Interviewer: We start with a nanobody against an FlgD/Vpr Ig-like domain-containing protein from the FCB group of bacteria.

The target sequence, possibly a single domain, is: MQIEEGLSITEKSGTRIGEFVLHQNYPNPFNPETVIEYQLPRAADVEISIFNLQGQKMTTLVQEYRSAGSHKIIWDGTDKYSQQVASGVYLYQLKIGKFMQVKKMMLLR

The starting nanobody is: QVQLVESGGGLVQAEGSLRLSCLVSGDVPSLAILGWYRQAPGKQREFVARIRGLDSTYYADSVRGRFTISKDNSKKTLYLQMGSLQPEDTAVYYCRLLGEGVYWGQGTQVTVSS

Modelled complex:
Amino acid sequence: MQIEEGLSITEKSGTRIGEFVLHQNYPNPFNPETVIEYQLPRAADVEISIFNLQGQKMTTLVQEYRSAGSHKIIWDGTDKYSQQVASGVYLYQLKIGKFMQVKKMMLLR
Amino acid sequence: QVQLVESGGGLVQAEGSLRLSCLVSGDVPSLAILGWYRQAPGKQREFVARIRGLDSTYYADSVRGRFTISKDNSKKTLYLQMGSLQPEDTAVYYCRLLGEGVYWGQGTQVTVSS
């Protein structure tokens, strides 16, 4: 799987029509909680997932329909089996249909 | 917007059982992580158990095998079944939800007498 770091389509003050935005998480590095913010120019079915650098999906944080606007979700550094993941670099992905944006974050326990 | 209300605490003798409940109201993400934490007098709040979905559970070592976390989505209620209670389990127990934010209940007191 190829993952593009830090790429966003367009970022300007306020939300632009037709643009999805995935923000850099904060805090970064984090222990063990971080906030992931994203913006939707229109309502959509949103998937936010966490992967390790090997491309394995650790968990899905959001898998549901969300209204237009700004949103956030918190990750606590646990996987889909509710177990803590190790310190390291992780990827978080915003996926909406064919649109995809990925960023890196660092968990330091 | 999200509210958590714990109930079911009380006084129980050692080796006894209690079931705690946490009623969840408000708009809750489908993949929210729910859990129980506790705080004994003079100590920091500590993790007890968490659940994602129906059966993805994890427990602190001190309660594994004695406590069971579960939830009933139709009743919007998180449970903690506590068995083989010991005086060391005495604490205020808090329900926690991790979703679009971090939400805590007000806590319910559990006291285990010897």

How does it sit?

Designer: Every structure and outcome here is computed, and no affinity is measured. Numbering runs sequentially along each chain. The nanobody's CDR1 meets the target strand around Thr60 to Glu64, and CDR2 lies against the target loop from Thr78 to Gln83. CDR3 pairs with the backbone of target Ile74 and forms salt bridges to target Glu33 and Arg66. Each variant is compared with the reference, the best design so far.

Interviewer: What does R52M/Y58F do in CDR2?

Designer: Arg52 hydrogen-bonds to target Thr59 and Thr78, while Tyr58 rests on target Ser82 and Gln83. Predicted binding is much weaker, with no reliable pose. Both substitutions remove polar groups facing a polar surface, so either could be responsible.

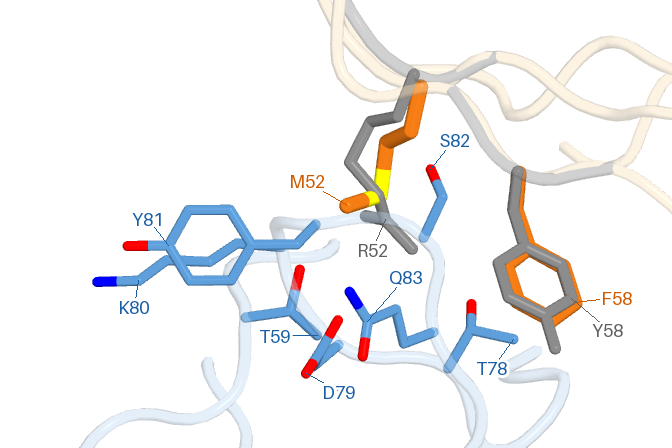
R52M/Y58F overlaid on the reference pose near target Thr59 and Thr78 to Gln83, with old side chains gray, new ones orange and target residues blue. These views use one predicted model apiece and draw its polar contacts as dashes; the description keeps to bonds found in a majority of the models.

Interviewer: And L34M/V102T?

Designer: Leu34 has no consistent target contact, and Val102 only grazes target Glu33 and Ile74. Predicted binding is essentially unchanged, so the reference stays. The new residues engage just as little. Elsewhere, gains in CDR1 contacts may offset losses in CDR2.

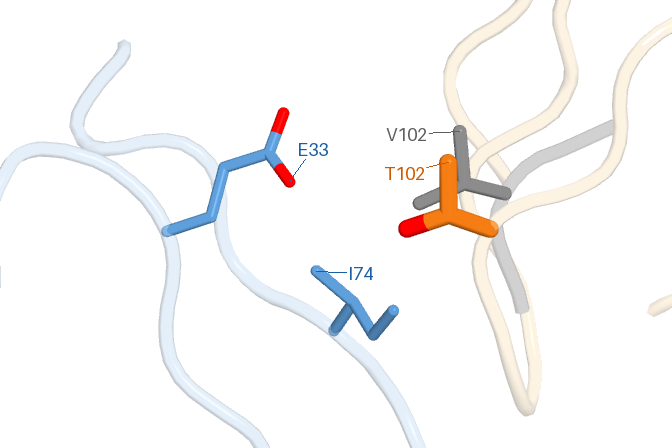
V102T beside target Glu33 and Ile74.

Interviewer: What about R52E?

Designer: This reverses the charge of the arginine bonded to target Thr59 and Thr78. It is strongly disfavored by the calculation, and no dependable pose emerges. Glutamate cannot donate those hydrogen bonds, and nearby target Asp76 and Asp79 probably repel it.

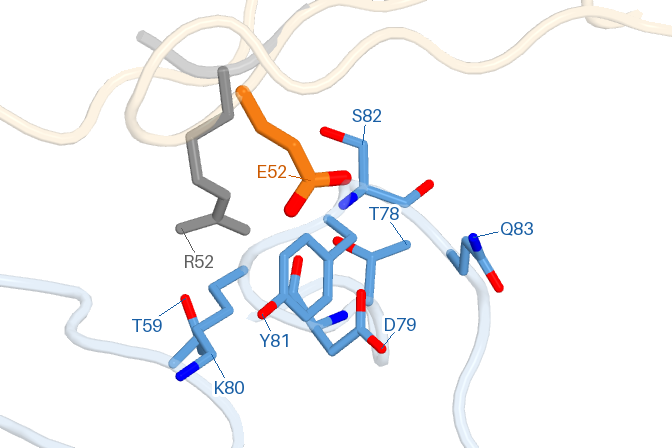
R52E overlaid on the reference pose near target Thr59, Thr78 and Asp79.

Interviewer: How does G99V/E100M fare in CDR3?

Designer: Gly99 makes the backbone hydrogen bond to target Ile74, and Glu100 pairs with target Arg66. The variant is expected to reduce affinity sharply, and its placement is uncertain. Losing the acid is a plausible cause, though valine's branching might also crowd the backbone pairing.

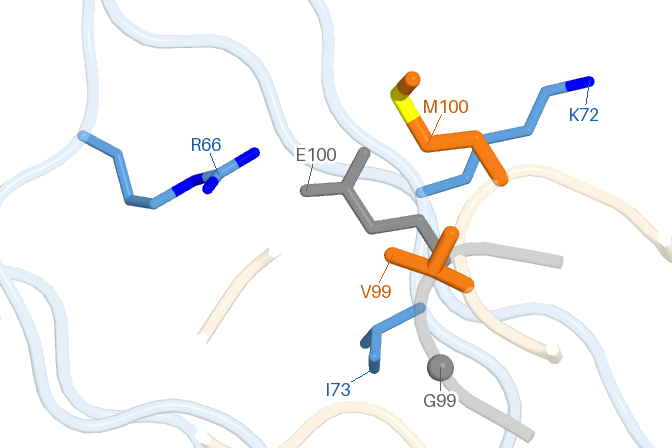
G99V/E100M near target Arg66, Lys72 and Ile73.

Interviewer: And G99W/G101S?

Designer: Gly99 again offers only its backbone, and Gly101 just brushes target Ile74. Predicted binding is stronger, making this the new reference. Trp99 keeps the backbone bond and lays its rings against target Leu61, Val62 and Ile73, while Ser101 stays peripheral. Binder Leu31 gains contact with target Val62, and binder Ser30 loses a hydrogen bond to target Glu64. Covering that hydrophobic patch is the likely benefit, although the substitutions are not separated.

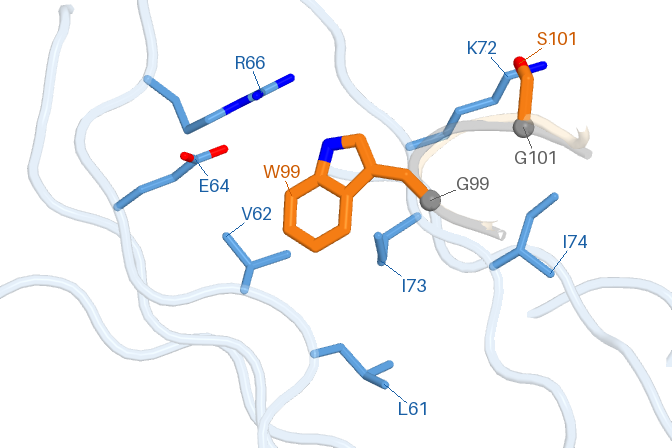
G99W/G101S with target Leu61, Val62, Ile73 and Ile74.

Interviewer: What happens with L31I/R96P?

Designer: Leu31 sits against target Thr60 and Val62, and Arg96 forms the salt bridge to target Glu33. The calculation heavily disfavors the pair and finds no convincing pose. Proline removes the charge and may distort the base of CDR3, while isoleucine's different shape could contribute.

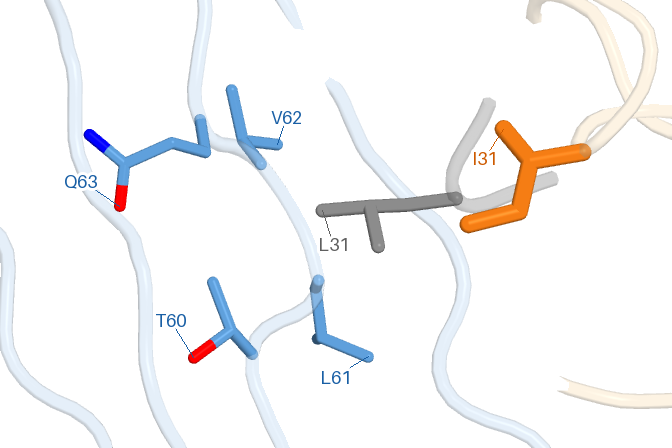
L31I overlaid on the reference pose near target Thr60 to Gln63.

Interviewer: What about S56Y/V102W?

Designer: Ser56 hydrogen-bonds to the target backbone from Lys80 to Ser82 and touches target Tyr81. Val102 remains at the edge of the interface. Predicted binding is far weaker, without a settled pose. Two large rings arrive together, and this variant alone cannot show which is poorly accommodated.

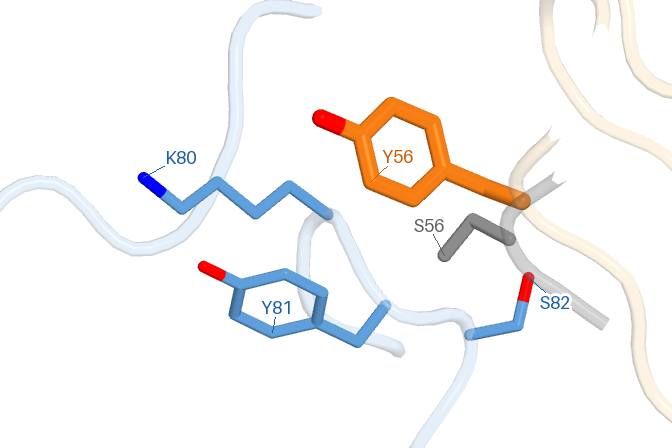
S56Y beside target Lys80, Tyr81 and Ser82.

Interviewer: And S56R alone?

Designer: It replaces the same loop-binding serine, and is expected to reduce affinity greatly. No trustworthy pose results. Arginine may suffer from bringing a positive charge near target Lys80 and the binder's own Arg52.

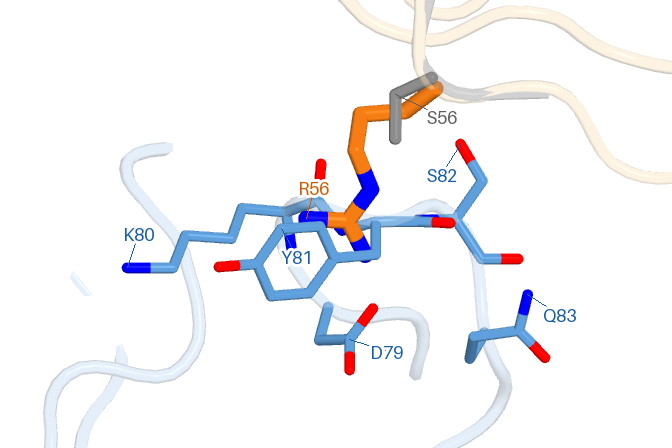
S56R overlaid on the reference pose near target Asp79 to Gln83.

Interviewer: How about S56Y/V102T?

Designer: The starting contacts are again Ser56 on the target loop and Val102 skimming target Glu33 and Ile74. This variant is favored by the calculation and becomes the reference. Tyr56 gives up the serine's hydrogen bonds but packs against target Tyr81, and binder Arg50 gains a hydrogen bond to target Ser82. Thr102 makes little contact, so aromatic packing may explain the gain. Only position 102 differs from S56Y/V102W, which points to tryptophan as the problem there.

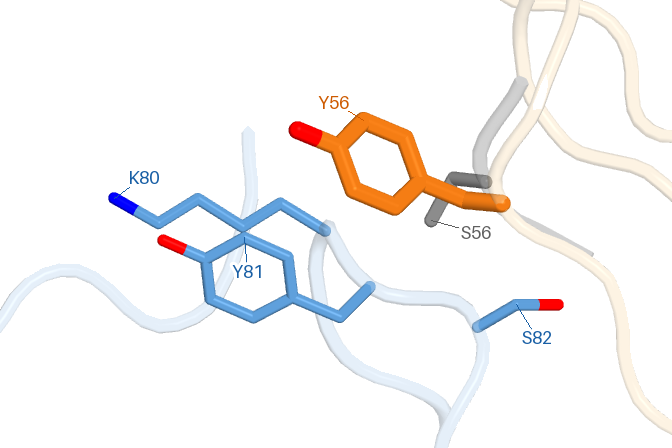
S56Y with target Lys80, Tyr81 and Ser82.

Interviewer: What does R52N do?

Designer: In this reference, Arg52 bonds to target Thr59, Thr78 and the Asp79 backbone, forms a salt bridge with target Asp76, and leans on target Lys80. Predicted binding is much weaker, with no credible pose. Asparagine is polar, but presumably lacks the reach and charge to serve that network.

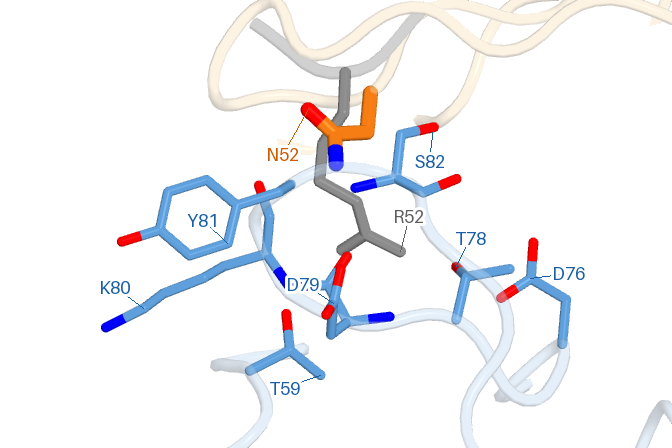
R52N overlaid on the reference pose near target Thr59, Asp76 and Thr78.

Interviewer: And R96A?

Designer: Arg96 supplies the salt bridge to target Glu33. Alanine is strongly disfavored by the calculation, leaving the pose unresolved. This single substitution suggests the arginine matters in itself, beyond any backbone strain from the earlier proline.

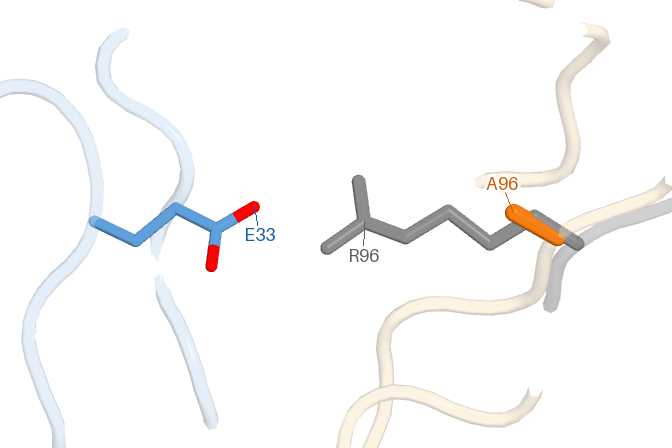
R96A opposite target Glu33.

Interviewer: What about Y56S/T102D?

Designer: Tyr56 rests on target Tyr81, and Thr102 lies at the fringe by target Glu33 and Ile74. The pair is expected to reduce affinity, so the reference stands. Ser56 recovers its hydrogen bonds, but binder Arg50 loses one to target Ser82, and Asp102 puts a negative charge beside target Glu33. Repulsion and the loss of the ring could both contribute.

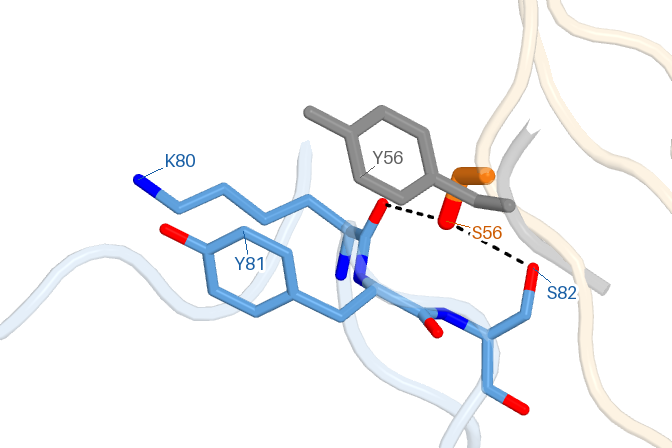
Y56S beside target Lys80, Tyr81 and Ser82.

Interviewer: How does L31N/R52N fare?

Designer: Leu31 contacts target Thr60 and Val62, and Arg52 holds its network around target Asp76 and Thr78. Predicted binding falls steeply, and the model cannot place the nanobody reliably. R52N does that alone, so we learn little about position 31.

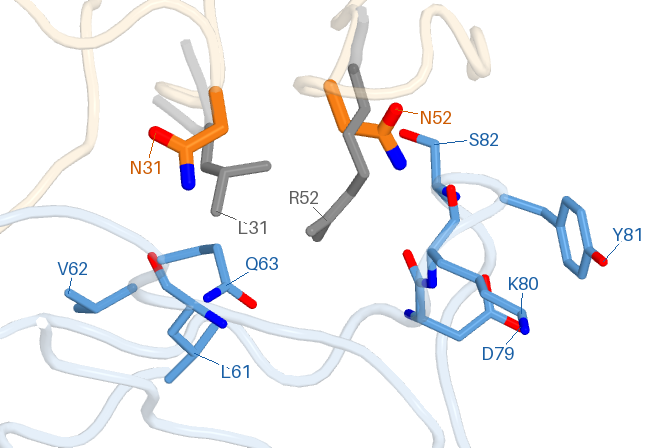
L31N/R52N overlaid on the reference pose near target Leu61 to Gln63 and Asp79 to Ser82.

Interviewer: And I33L/R52T?

Designer: The binder's Ile33 lightly touches target Asp76 and Thr78, both partners of Arg52. The calculation strongly disfavors this variant and yields no firm pose. Short, neutral threonine probably cannot stand in for arginine, and any effect of the leucine is hidden.

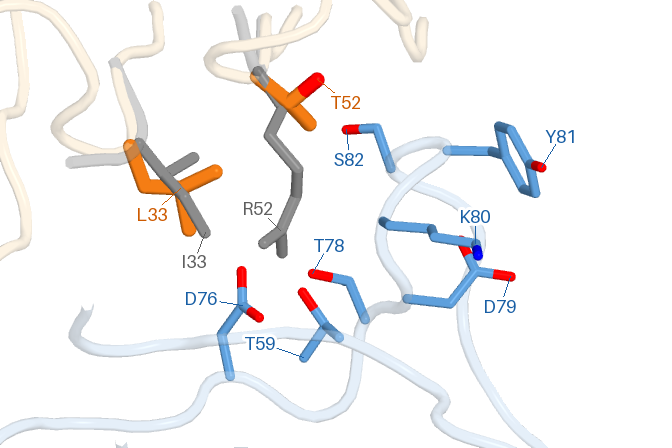
I33L/R52T overlaid on the reference pose near target Thr59, Asp76 and Thr78.

Interviewer: What happens with E100I?

Designer: Glu100 pairs with target Arg66 and lies against target Lys72. Isoleucine is expected to reduce affinity substantially, with no well-defined pose. A hydrophobic side chain seems ill suited to these basic neighbors, which also fits the G99V/E100M result.

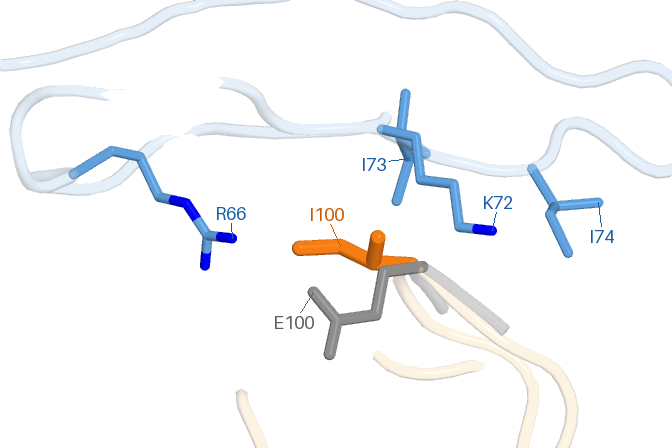
E100I overlaid on the reference pose near target Arg66 and Lys72.

Interviewer: And D55G?

Designer: Asp55, in CDR2, makes no lasting contact with the target. The substitution is expected to enhance affinity and is carried into the reference. Gly55 has no steady contact either, but binder Arg52 now also packs against target Asp79 and Ser82. The effect looks indirect, perhaps because glycine lets the loop settle more closely.

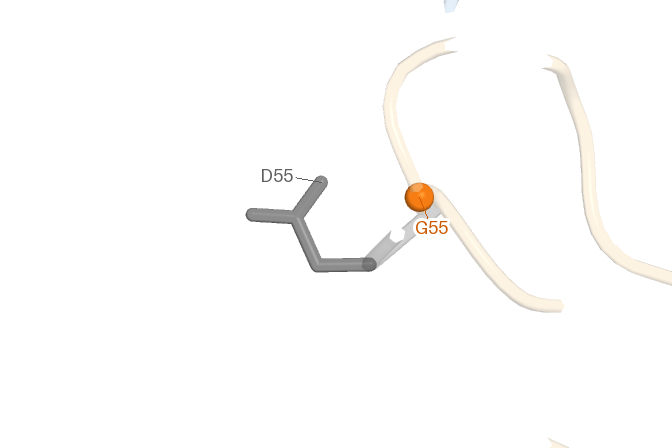
D55G, with no target residue near enough to be drawn.

Interviewer: What about Y58H/S101R?

Designer: Tyr58 covers target Ser82 and Gln83, while Ser101 grazes target Lys72 and Ile74. Predicted binding is weaker. His58 keeps the Ser82 contact but loses Gln83, and Arg101 only skims Ile74. The smaller ring may cover too little, or the added positive charge may be unwelcome near Lys72.

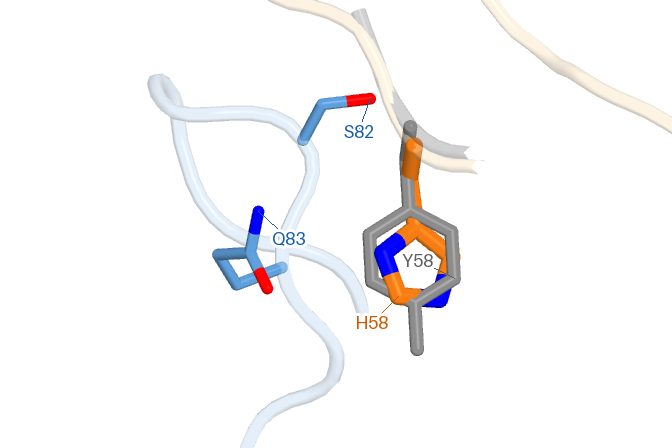
Y58H beside target Ser82 and Gln83.

Interviewer: And R50T/T102R?

Designer: Arg50 lies on target Thr78 and hydrogen-bonds to target Ser82, while Thr102 has only marginal contacts. The variant is disfavored by the calculation. Arg102 gains a salt bridge to target Glu33 and packs against target Ile74, and binder Tyr56 adds a backbone bond to Ser82. Thr50, however, scarcely reaches Ser82. Losing the Arg50 contacts probably outweighs those gains.

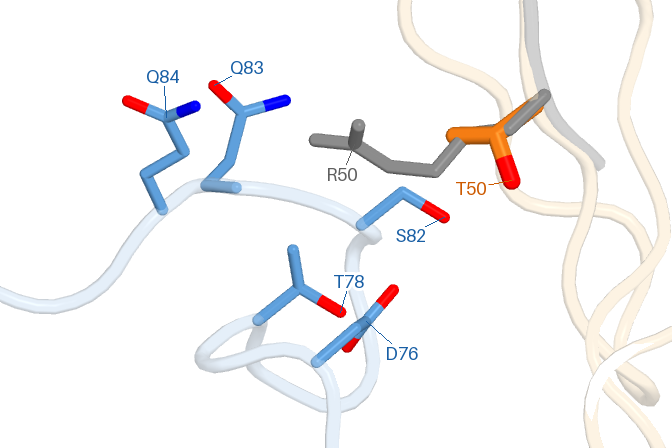
R50T near target Thr78 and Ser82.

Interviewer: Which design comes out best overall?

Designer: The one carrying D55G/S56Y/G99W/G101S/V102T. Its predicted binding is far stronger than the starting design's, and its interface is modelled with confidence.

Its sequence is: QVQLVESGGGLVQAEGSLRLSCLVSGDVPSLAILGWYRQAPGKQREFVARIRGLGYTYYADSVRGRFTISKDNSKKTLYLQMGSLQPEDTAVYYCRLLWESTYWGQGTQVTVSS

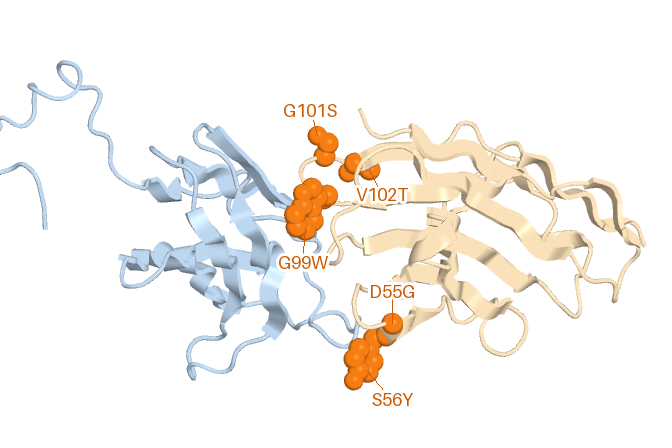
The final complex, with the target pale blue, the binder pale orange and side chains that differ from the start as orange spheres.

Interviewer: What does this target want from a binder?

Designer: The predictions favor long, positively charged side chains at binder positions 52 and 96: Arg52 among target Thr59, Asp76 and Thr78, and Arg96 opposite target Glu33. They also favor an acid at 100, beside target Lys72, although its salt bridge to target Arg66 is absent from the final model. Binder Arg50 appears useful for gripping target Ser82.

Around those residues, the favored designs supply rings and hydrophobic packing. Binder Trp99 covers target Leu61, Val62 and Ile73 while keeping its backbone bond to Ile74. Binder Tyr56 meets target Tyr81, and binder Tyr58 covers target Ser82 and Gln83. Binder Leu31 rests by target Val62, and binder Leu98 by target Ile74. A flexible glycine at 55 seems to help indirectly.

The predictions argue against neutralizing binder positions 52, 96 or 100, reversing the charge at 52, or placing arginine at 56. At 102, small neutral residues are accommodated, while tryptophan is disfavored and an acid risks repulsion from target Glu33.